# Shaping a minibinder against a putative dioxygenase

The starting design is a 75-residue minibinder that rests two helices against a putative dioxygenase from Burkholderiales. Helix 1 lies across the target's strands and neighboring loops and supplies most of the contacts, both polar and hydrophobic. Helix 2 touches a loop beside them.

Target sequence, possibly one domain of the protein: MLKALDHVTLRSTDLARTRGFYERLLGLRPGPSPAFGMPGFWLYAAGRPLVHVLELPVSGRDGAIHHVAFESCDRAVISSHLEAAGVPFELAALPDGSALQMFLTDPDGARVELVFKHPDDR

Starting binder sequence: SVSDLYRQMHGDMMMVIFEWKDNRAAALADPSLSEEERQAEAQKYQDLVEELEANAEEAKAEFLAEVKRLREEAQ

A model of the two together, with the target as the first chain:
């Protein structure tokens, strides 16, 4: 079941403008940010990267939010509920064994990530 | 933690890959495009996925190395 918000990932068509809004006006802090072949950055509060920004188009079907991620528990129960409702999802185990991730889409097309860190949550 | 940052990077990468695969499928099914246009648009997304996947392990290693250096410098 969902326990907490983990992060939100945003689309931006102007990275400098988005950084200015969240960092300068709203007080998020810069910090380590991955570079995996597309421009973007992560912004931090209290040492946690709460907001991820990727340079991606914003179109009619794709709003400004790319996805939301939640810390979650009871993965087997969630999988059973989704299967019974006919809701597709993807599972991915991290290569370092630190978590299991689930990826799905809500009924309105919003992209959702669930994170199961503790082995008892999976 | 370092494993949390690795996990969040992996999640962003997977979600972008899933989006591009969906865009590829949508292009192939788009009735407003000619067959040539469908194939060209689908190939664009396939190329993006392949490039990201080909560079994924190096990008993750570079990010984690940078995080570890910054943590060591802060001590």
């Amino acid at each position: 079941m969902l326990k907490a918000l983990d992060h939100v990932t945003l689309r931006s068509t102007d990275l400098a403008r988005t950084r200015g809004f969240y960092e300068r006006l709203l007080g998020l802090r810069p910090g380590p940010s991955p570079a995996f072949g597309m421009p973007g950055f992560w912004l931090y509060a209290a040492g946690r990267p709460l907001v991820h920004v990727l340079e991606l188009p914003v179109s009619g079907r794709d709003g400004a939010i790319h996805h939301v991620a939640f810390e979650s528990c009871d993965r087997a129960v969630i999988s059973s509920h989704l299967e019974a409702a006919g809701v597709p999802f993807e599972l991915a185990a991290l290569p370092d064994g630190s978590a299991l991730q689930m990826f799905l889409t809500d009924p309105d097309g919003a992209r959702v990530e669930l994170v199961f860190k503790h082995p008892d949550d999976r | 933690s370092v494993s949390d940052l690795y996990r969040q990077m992996h999640g962003d990468m997977m979600m972008v890959i899933f989006e591009w695969k969906d865009n590829r499928a949508a292009a192939l099914a788009d009735p407003s495009l000619s067959e040539e246009e469908r194939q060209a648009e689908a190939q664009k997304y396939q190329d993006l996925v392949e490039e990201l996947e080909a560079n994924a392990e190096e990008a993750k290693a570079e990010f984690l190395a940078e995080v570890k250096r910054l943590r060591e410098e802060a001590q």

All structures here are models, and the changes in binding are computed estimates that no experiment has tested. Each mutant is built from and compared with the working design, the best sequence up to that point.

## Around the target's Pro32 loop

The first substitution, Phe63Val, removes a helix 2 ring that lies against target Pro32, Ser33, Pro34 and Trp42. Predicted affinity is essentially unchanged. Val63 only grazes target Asp96, while binder Ser3, Leu52 and Asn55 gain contacts that may offset the loss. The starting design is kept.

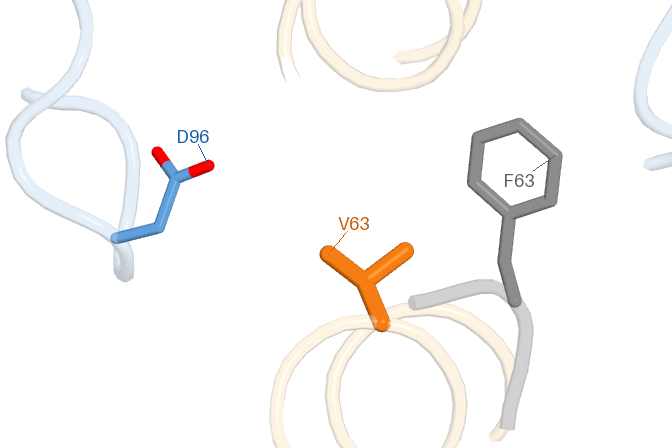
Phe63Val near target Asp96, with the old binder laid onto the new pose, the old side chain gray, the new one orange and target residues blue. Only one of the repeated predictions is pictured each time, with dashes for its possible hydrogen bonds; the discussion ignores those that don't recur across predictions.

Leu5Phe enlarges a helix 1 residue that touches target Trp42 and Pro49. The mutant is predicted to bind more tightly and becomes the working design. Phe5 retains Trp42 and trades Pro49 for target Pro32, Ser33 and Pro34. Aromatic rings fit well against proline and tryptophan, so fuller coverage of this patch probably explains the gain.

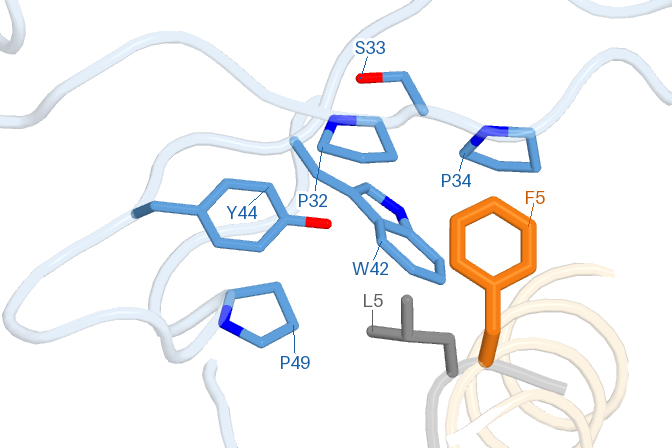
Leu5Phe among target Pro32, Ser33, Pro34 and Trp42.

## Along helix 1 and toward the Pro95 loop

In Val16Thr + Asn23Lys, the original valine touches target Met38 and the asparagine has no stable partner. Predicted affinity increases, and both substitutions are carried forward. Thr16 stays against Met38 while adding a hydrogen bond to target His66, and Lys23 forms a salt bridge with target Asp62. Binder Asp22 also pairs with target Arg111, although binder Asp12 and Glu19 each lose a hydrogen bond. Better polar matching is a plausible cause, but neither substitution can be credited separately.

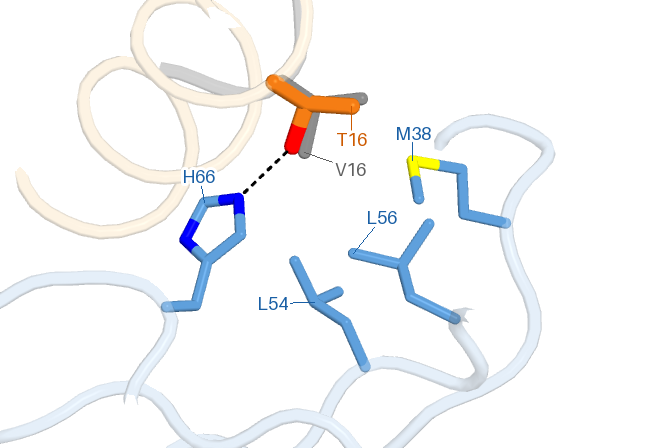
Val16Thr with target Met38, Leu54, Leu56 and His66.

Gln8Met + Lys60Glu replaces a glutamine that lies against target Trp42 and hydrogen-bonds to target His52, along with a helix 2 lysine touching target Pro95. Predicted binding is weaker, and the pair is dropped. Met8 adds contacts with target His7 and Pro49 but lacks the hydrogen bond, while Glu60 leaves the target. Either loss, or their combination, could be responsible.

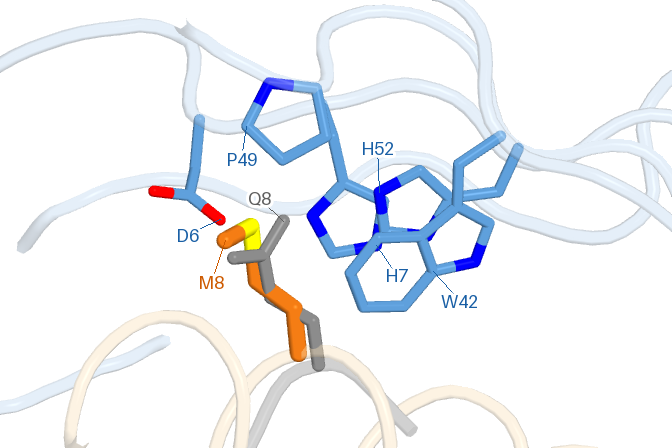
Gln8Met with target His7, Trp42, Pro49 and His52.

Phe63Leu + Leu64Arg alters neighbors on helix 2. In the working design's model both touch target Pro95, and Phe63 also reaches target Asp96, having left its starting partners. The calculation shows no clear preference, so the working design stands. Leu63 spans target Leu94, Pro95 and Asp96, whereas Arg64 finds no lasting contact and binder Tyr6 loses its hold on this loop. The packing here appears able to rearrange at little cost.

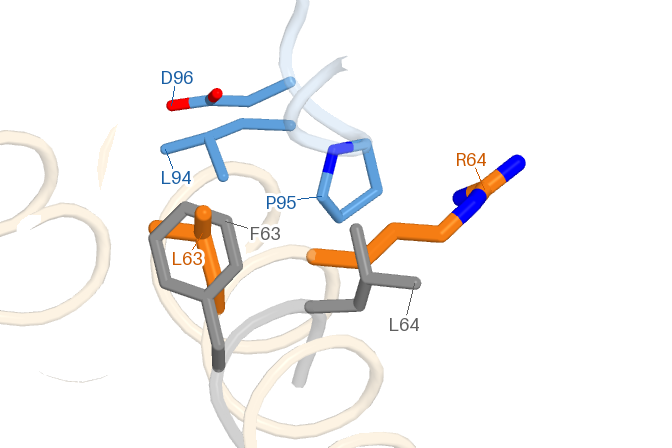
Phe63Leu + Leu64Arg beside target Leu94, Pro95 and Asp96.

Near the start of helix 1, Asp4Pro + Tyr6His replaces an aspartate paired with target Lys117 and a tyrosine resting on target Leu94 and Pro95. This mutant is disfavored by the calculation. The salt bridge disappears, and the smaller His6 only brushes the loop. Both losses may matter, and proline may also disturb the helix.

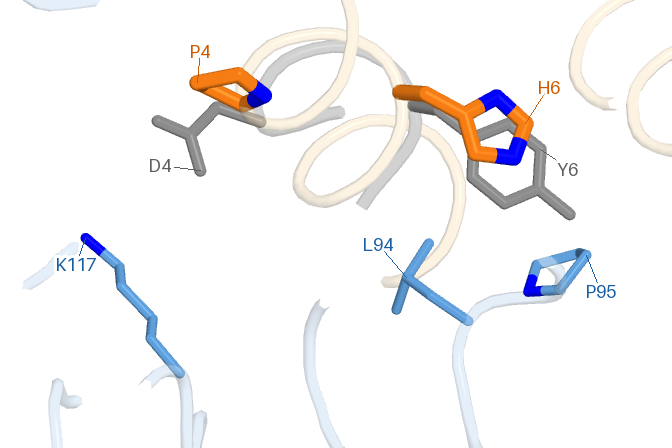
Asp4Pro + Tyr6His with target Leu94, Pro95 and Lys117.

Gln8Met now appears alone, again replacing the amide beside target Trp42 and His52. Predicted affinity holds about level, and Gln8 stays. Met8 keeps both neighbors and adds target Pro49, perhaps compensating for the missing hydrogen bond. The earlier decline therefore seems to require Lys60Glu, whether by itself or in combination.

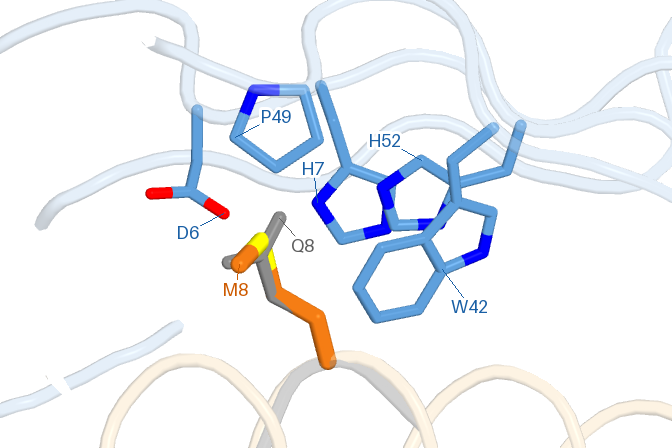
Gln8Met alone, among target Trp42, Pro49 and His52.

Lys23His changes the binder's salt-bridge partner for target Asp62. Predicted binding is much the same, and lysine is retained. His23 hydrogen-bonds to that aspartate, suggesting that a polar partner can serve here without a full positive charge.

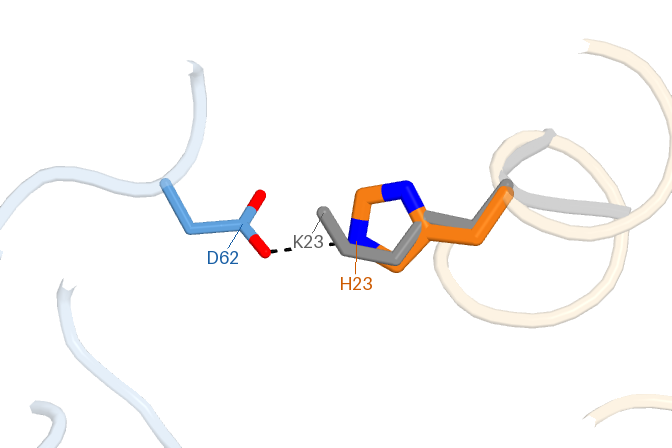
Lys23His opposite target Asp62.

Phe5Leu + Lys60Tyr removes the ring covering target Pro32 through Pro34 and Trp42, and replaces the lysine at target Pro95. Predicted affinity is far lower. Leu5 holds only Trp42, while Tyr60 keeps Pro95 and hydrogen-bonds to the backbone of target Asp96. Losing the ring is a likely contributor, given the Leu5Phe result, though Tyr60 may carry its own cost. Neither substitution is kept.

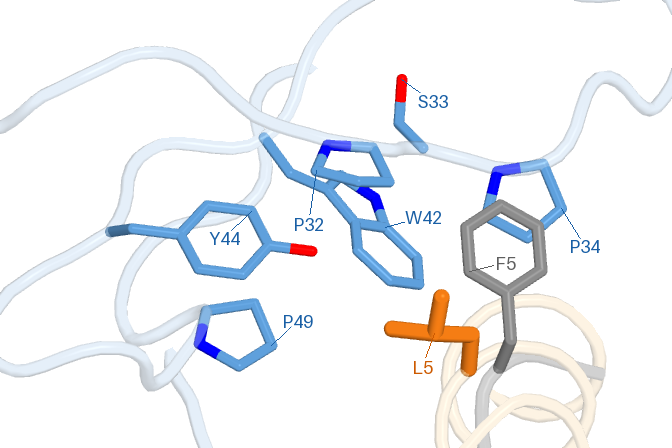
Phe5Leu with target Pro32, Ser33, Pro34 and Trp42.

## Over the strands near target Phe103

Gly11Pro + Lys60Arg changes a helix 1 glycine that skims target His67, Gln101, Phe103 and Glu113, together with the lysine beside target Pro95. The calculation strongly disfavors the pair. The binder cannot be placed reliably, so there are no new contacts to interpret. Proline within a helix breaks backbone hydrogen bonding, making it the likelier cause, but its effect is not isolated.

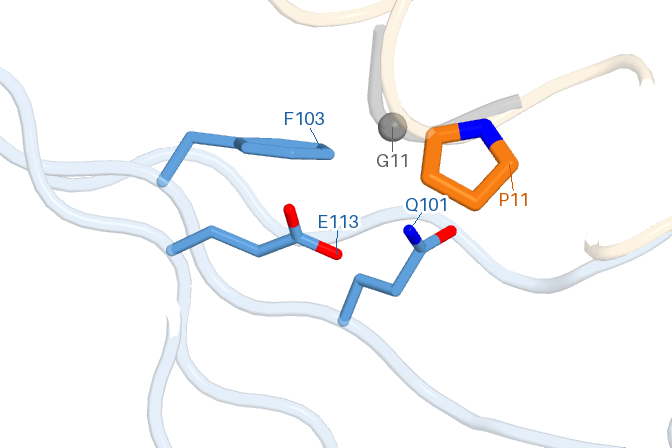
Gly11Pro near target Gln101, Phe103 and Glu113.

Gly11Tyr puts an aromatic side chain at that same lightly contacting position. Predicted binding is much weaker, and glycine remains. Tyr11 presses against target His67, Phe103 and Glu113, but binder Arg7 and His10 lose their hydrogen bonds to target Gln101, and binder Tyr6 leaves target Leu94. Glycine probably lets the helix sit close to the strands, so added bulk wins local contacts at its neighbors' expense.

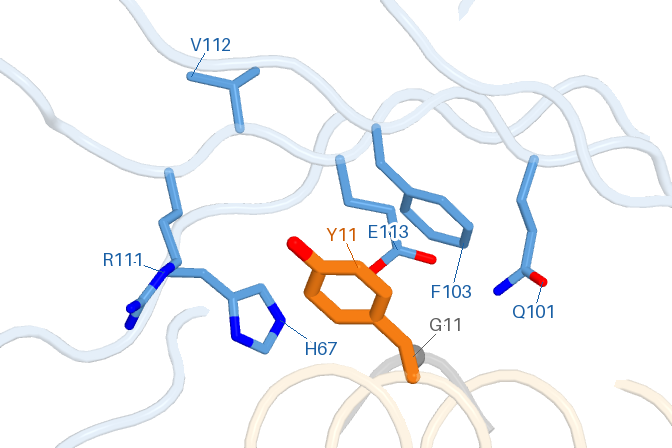
Gly11Tyr among target His67, Gln101, Phe103 and Glu113.

Phe18Tyr adds a hydroxyl to a ring lying against target Glu90 and Phe103. There is no appreciable change in predicted affinity, and Phe18 stays. Tyr18 has the same partners and makes no new hydrogen bond to the target, so the hydroxyl seems simply to be tolerated.

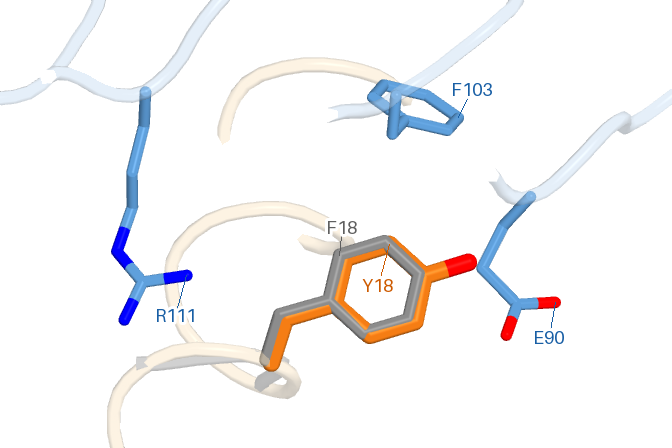
Phe18Tyr with target Glu90, Phe103 and Arg111.

## Around target His66 and Met38

In Glu19Gln + Lys60Glu, the original glutamate forms a salt bridge with target Arg11 but lies near the like charge of target Asp62, and the lysine touches target Pro95. The mutant is predicted to bind about as tightly as the working design and is not adopted. Gln19 hydrogen-bonds to Arg11 and the backbone of target His66, so new bonds and reduced repulsion may balance the lost salt bridge. Glu60 keeps its Pro95 contact this time, suggesting that its effect depends on context.

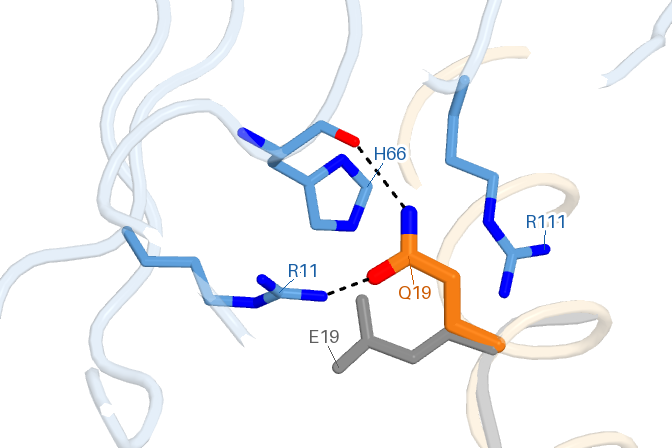
Glu19Gln with target Arg11, His66 and Arg111.

Thr16Ile + Trp20Tyr changes two residues touching target Met38, of which the threonine also hydrogen-bonds to target His66. Predicted binding is comparable, leaving the working design in place. Ile16 fits against target Met38, Leu54 and His66, while Tyr20 makes only glancing contact and binder Asp22 loses its salt bridge to target Arg111. Extra hydrophobic contact may make up for these losses.

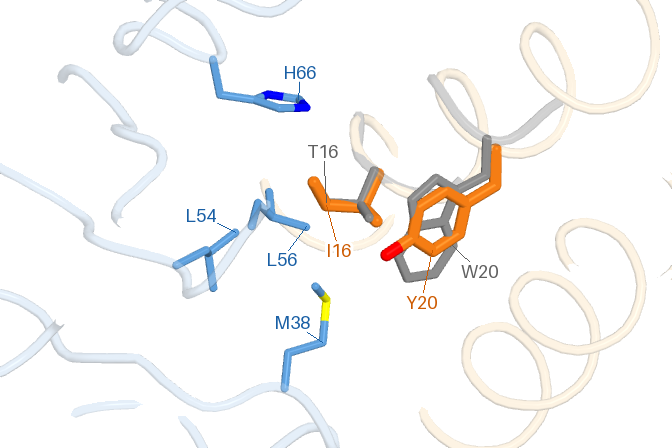
Thr16Ile + Trp20Tyr near target Met38, Leu54, Leu56 and His66.

## Around target Trp42, His52 and Asp6

Asp12Leu + Leu52His replaces an aspartate that hydrogen-bonds to target Thr9, Trp42 and His52, and a helix 2 leucine resting on target Phe36 and Met38. Predicted affinity decreases sharply, and the pair is discarded. Leu12 touches only target Leu54, and the binder's new His52 has no consistent partner. Leucine cannot satisfy the polar groups that surrounded the carboxylate, which is a likely cost, although the lost helix 2 packing may contribute.

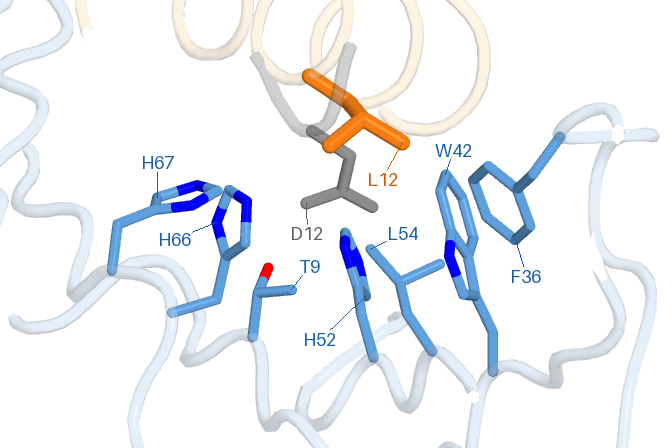
Asp12Leu among target Thr9, Trp42, His52 and Leu54.

Gln8Arg + Leu52Arg introduces positive charges in place of the glutamine at target Trp42 and His52 and the leucine at target Phe36 and Met38. The calculation neither favors nor disfavors the mutant, which is not carried forward. Arg8 gains a salt bridge to target Asp6 but approaches the like charge of target Arg48, and Arg52 retains only Met38. The gains and losses appear to cancel.

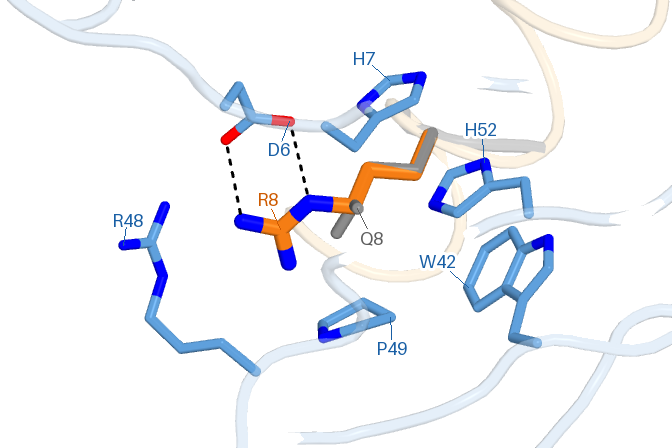
Gln8Arg with target Asp6, Trp42, Arg48 and His52.

Phe5Tyr adds a hydroxyl to the ring against target Pro32, Ser33, Pro34 and Trp42. Predicted affinity is similar, so Phe5 remains. Tyr5 preserves the proline and tryptophan contacts and hydrogen-bonds to the Ser33 backbone. The shared aromatic ring seems to be what counts.

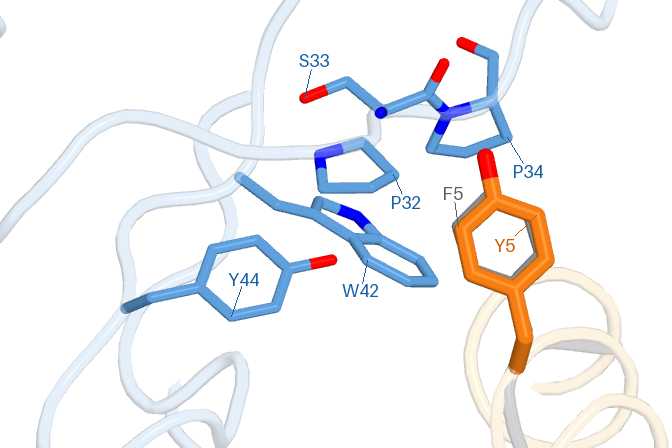
Phe5Tyr beside target Pro32, Ser33, Pro34 and Trp42.

Arg7His shortens a residue that forms a salt bridge with target Asp6 and touches target Leu94, Gln101 and Val115. The mutant is predicted to bind more weakly and is set aside. His7 keeps Leu94, Val115 and the backbone hydrogen bond with Gln101, but loses the salt bridge and the packing against Gln101. These losses apparently outweigh any relief from removing a positive charge near target Lys117.

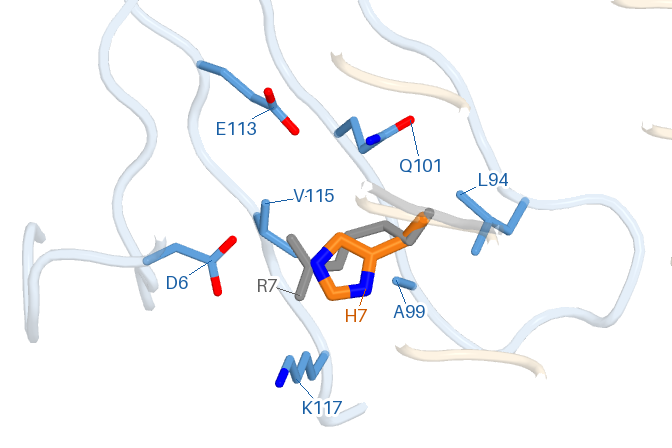
Arg7His with target Asp6, Leu94, Gln101, Val115 and Lys117.

Phe5Ser + Asp12Glu changes both the ring at the target's Pro32 loop and the carboxylate bonded to target Thr9, Trp42 and His52. Predicted affinity is lower, and the pair is not kept. Ser5 scarcely reaches Trp42, whereas Glu12 preserves the hydrogen bonds but leaves target Phe36. The missing ring fits the other results at position 5, though a cost from the longer acid cannot be excluded.

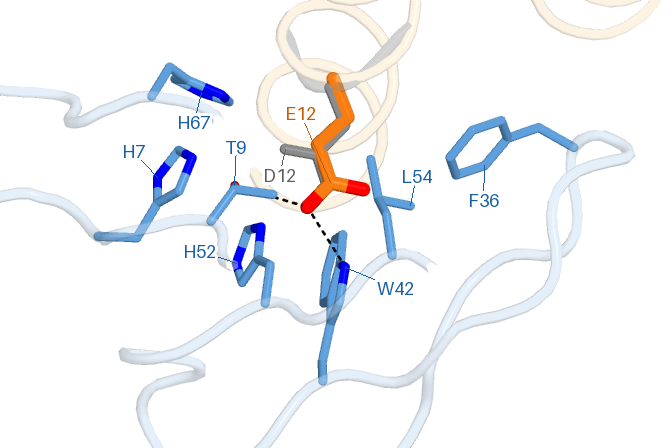
Asp12Glu among target Thr9, Phe36, Trp42 and His52.

## The whole interface

The best design overall is Leu5Phe + Val16Thr + Asn23Lys. Its predicted affinity is higher than that of the starting design, and its interface is modeled with confidence.

Final binder sequence: SVSDFYRQMHGDMMMTIFEWKDKRAAALADPSLSEEERQAEAQKYQDLVEELEANAEEAKAEFLAEVKRLREEAQ

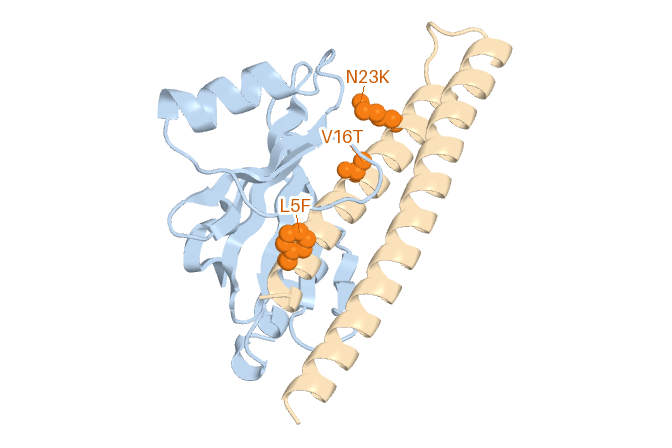
The final complex, with the target pale blue, the binder pale orange and side chains that differ from the start as orange spheres.

The predictions favor a binder whose first helix carries the interface. The clearest preferences are an aromatic ring at binder position 5 for the target's proline and tryptophan patch, arginine at 7 to reach target Asp6, and glycine at 11 where the helix passes the strands. Evidence from paired substitutions also supports a carboxylate at 12 for target Thr9, Trp42 and His52, the combination of binder Thr16 and Lys23, and keeping binder Asp4 and Tyr6.

Binder positions 8, 18, 19 and 63 accept the alternatives tried in at least one context, as do 16 and 23. The calculations argue against shrinking residue 5 or 7, putting bulk or proline at 11, and making 12 hydrophobic, although those last two substitutions appear only in pairs. Above all, they disfavor adding contacts at the expense of the hydrogen bonds that appear to seat helix 1 on the target.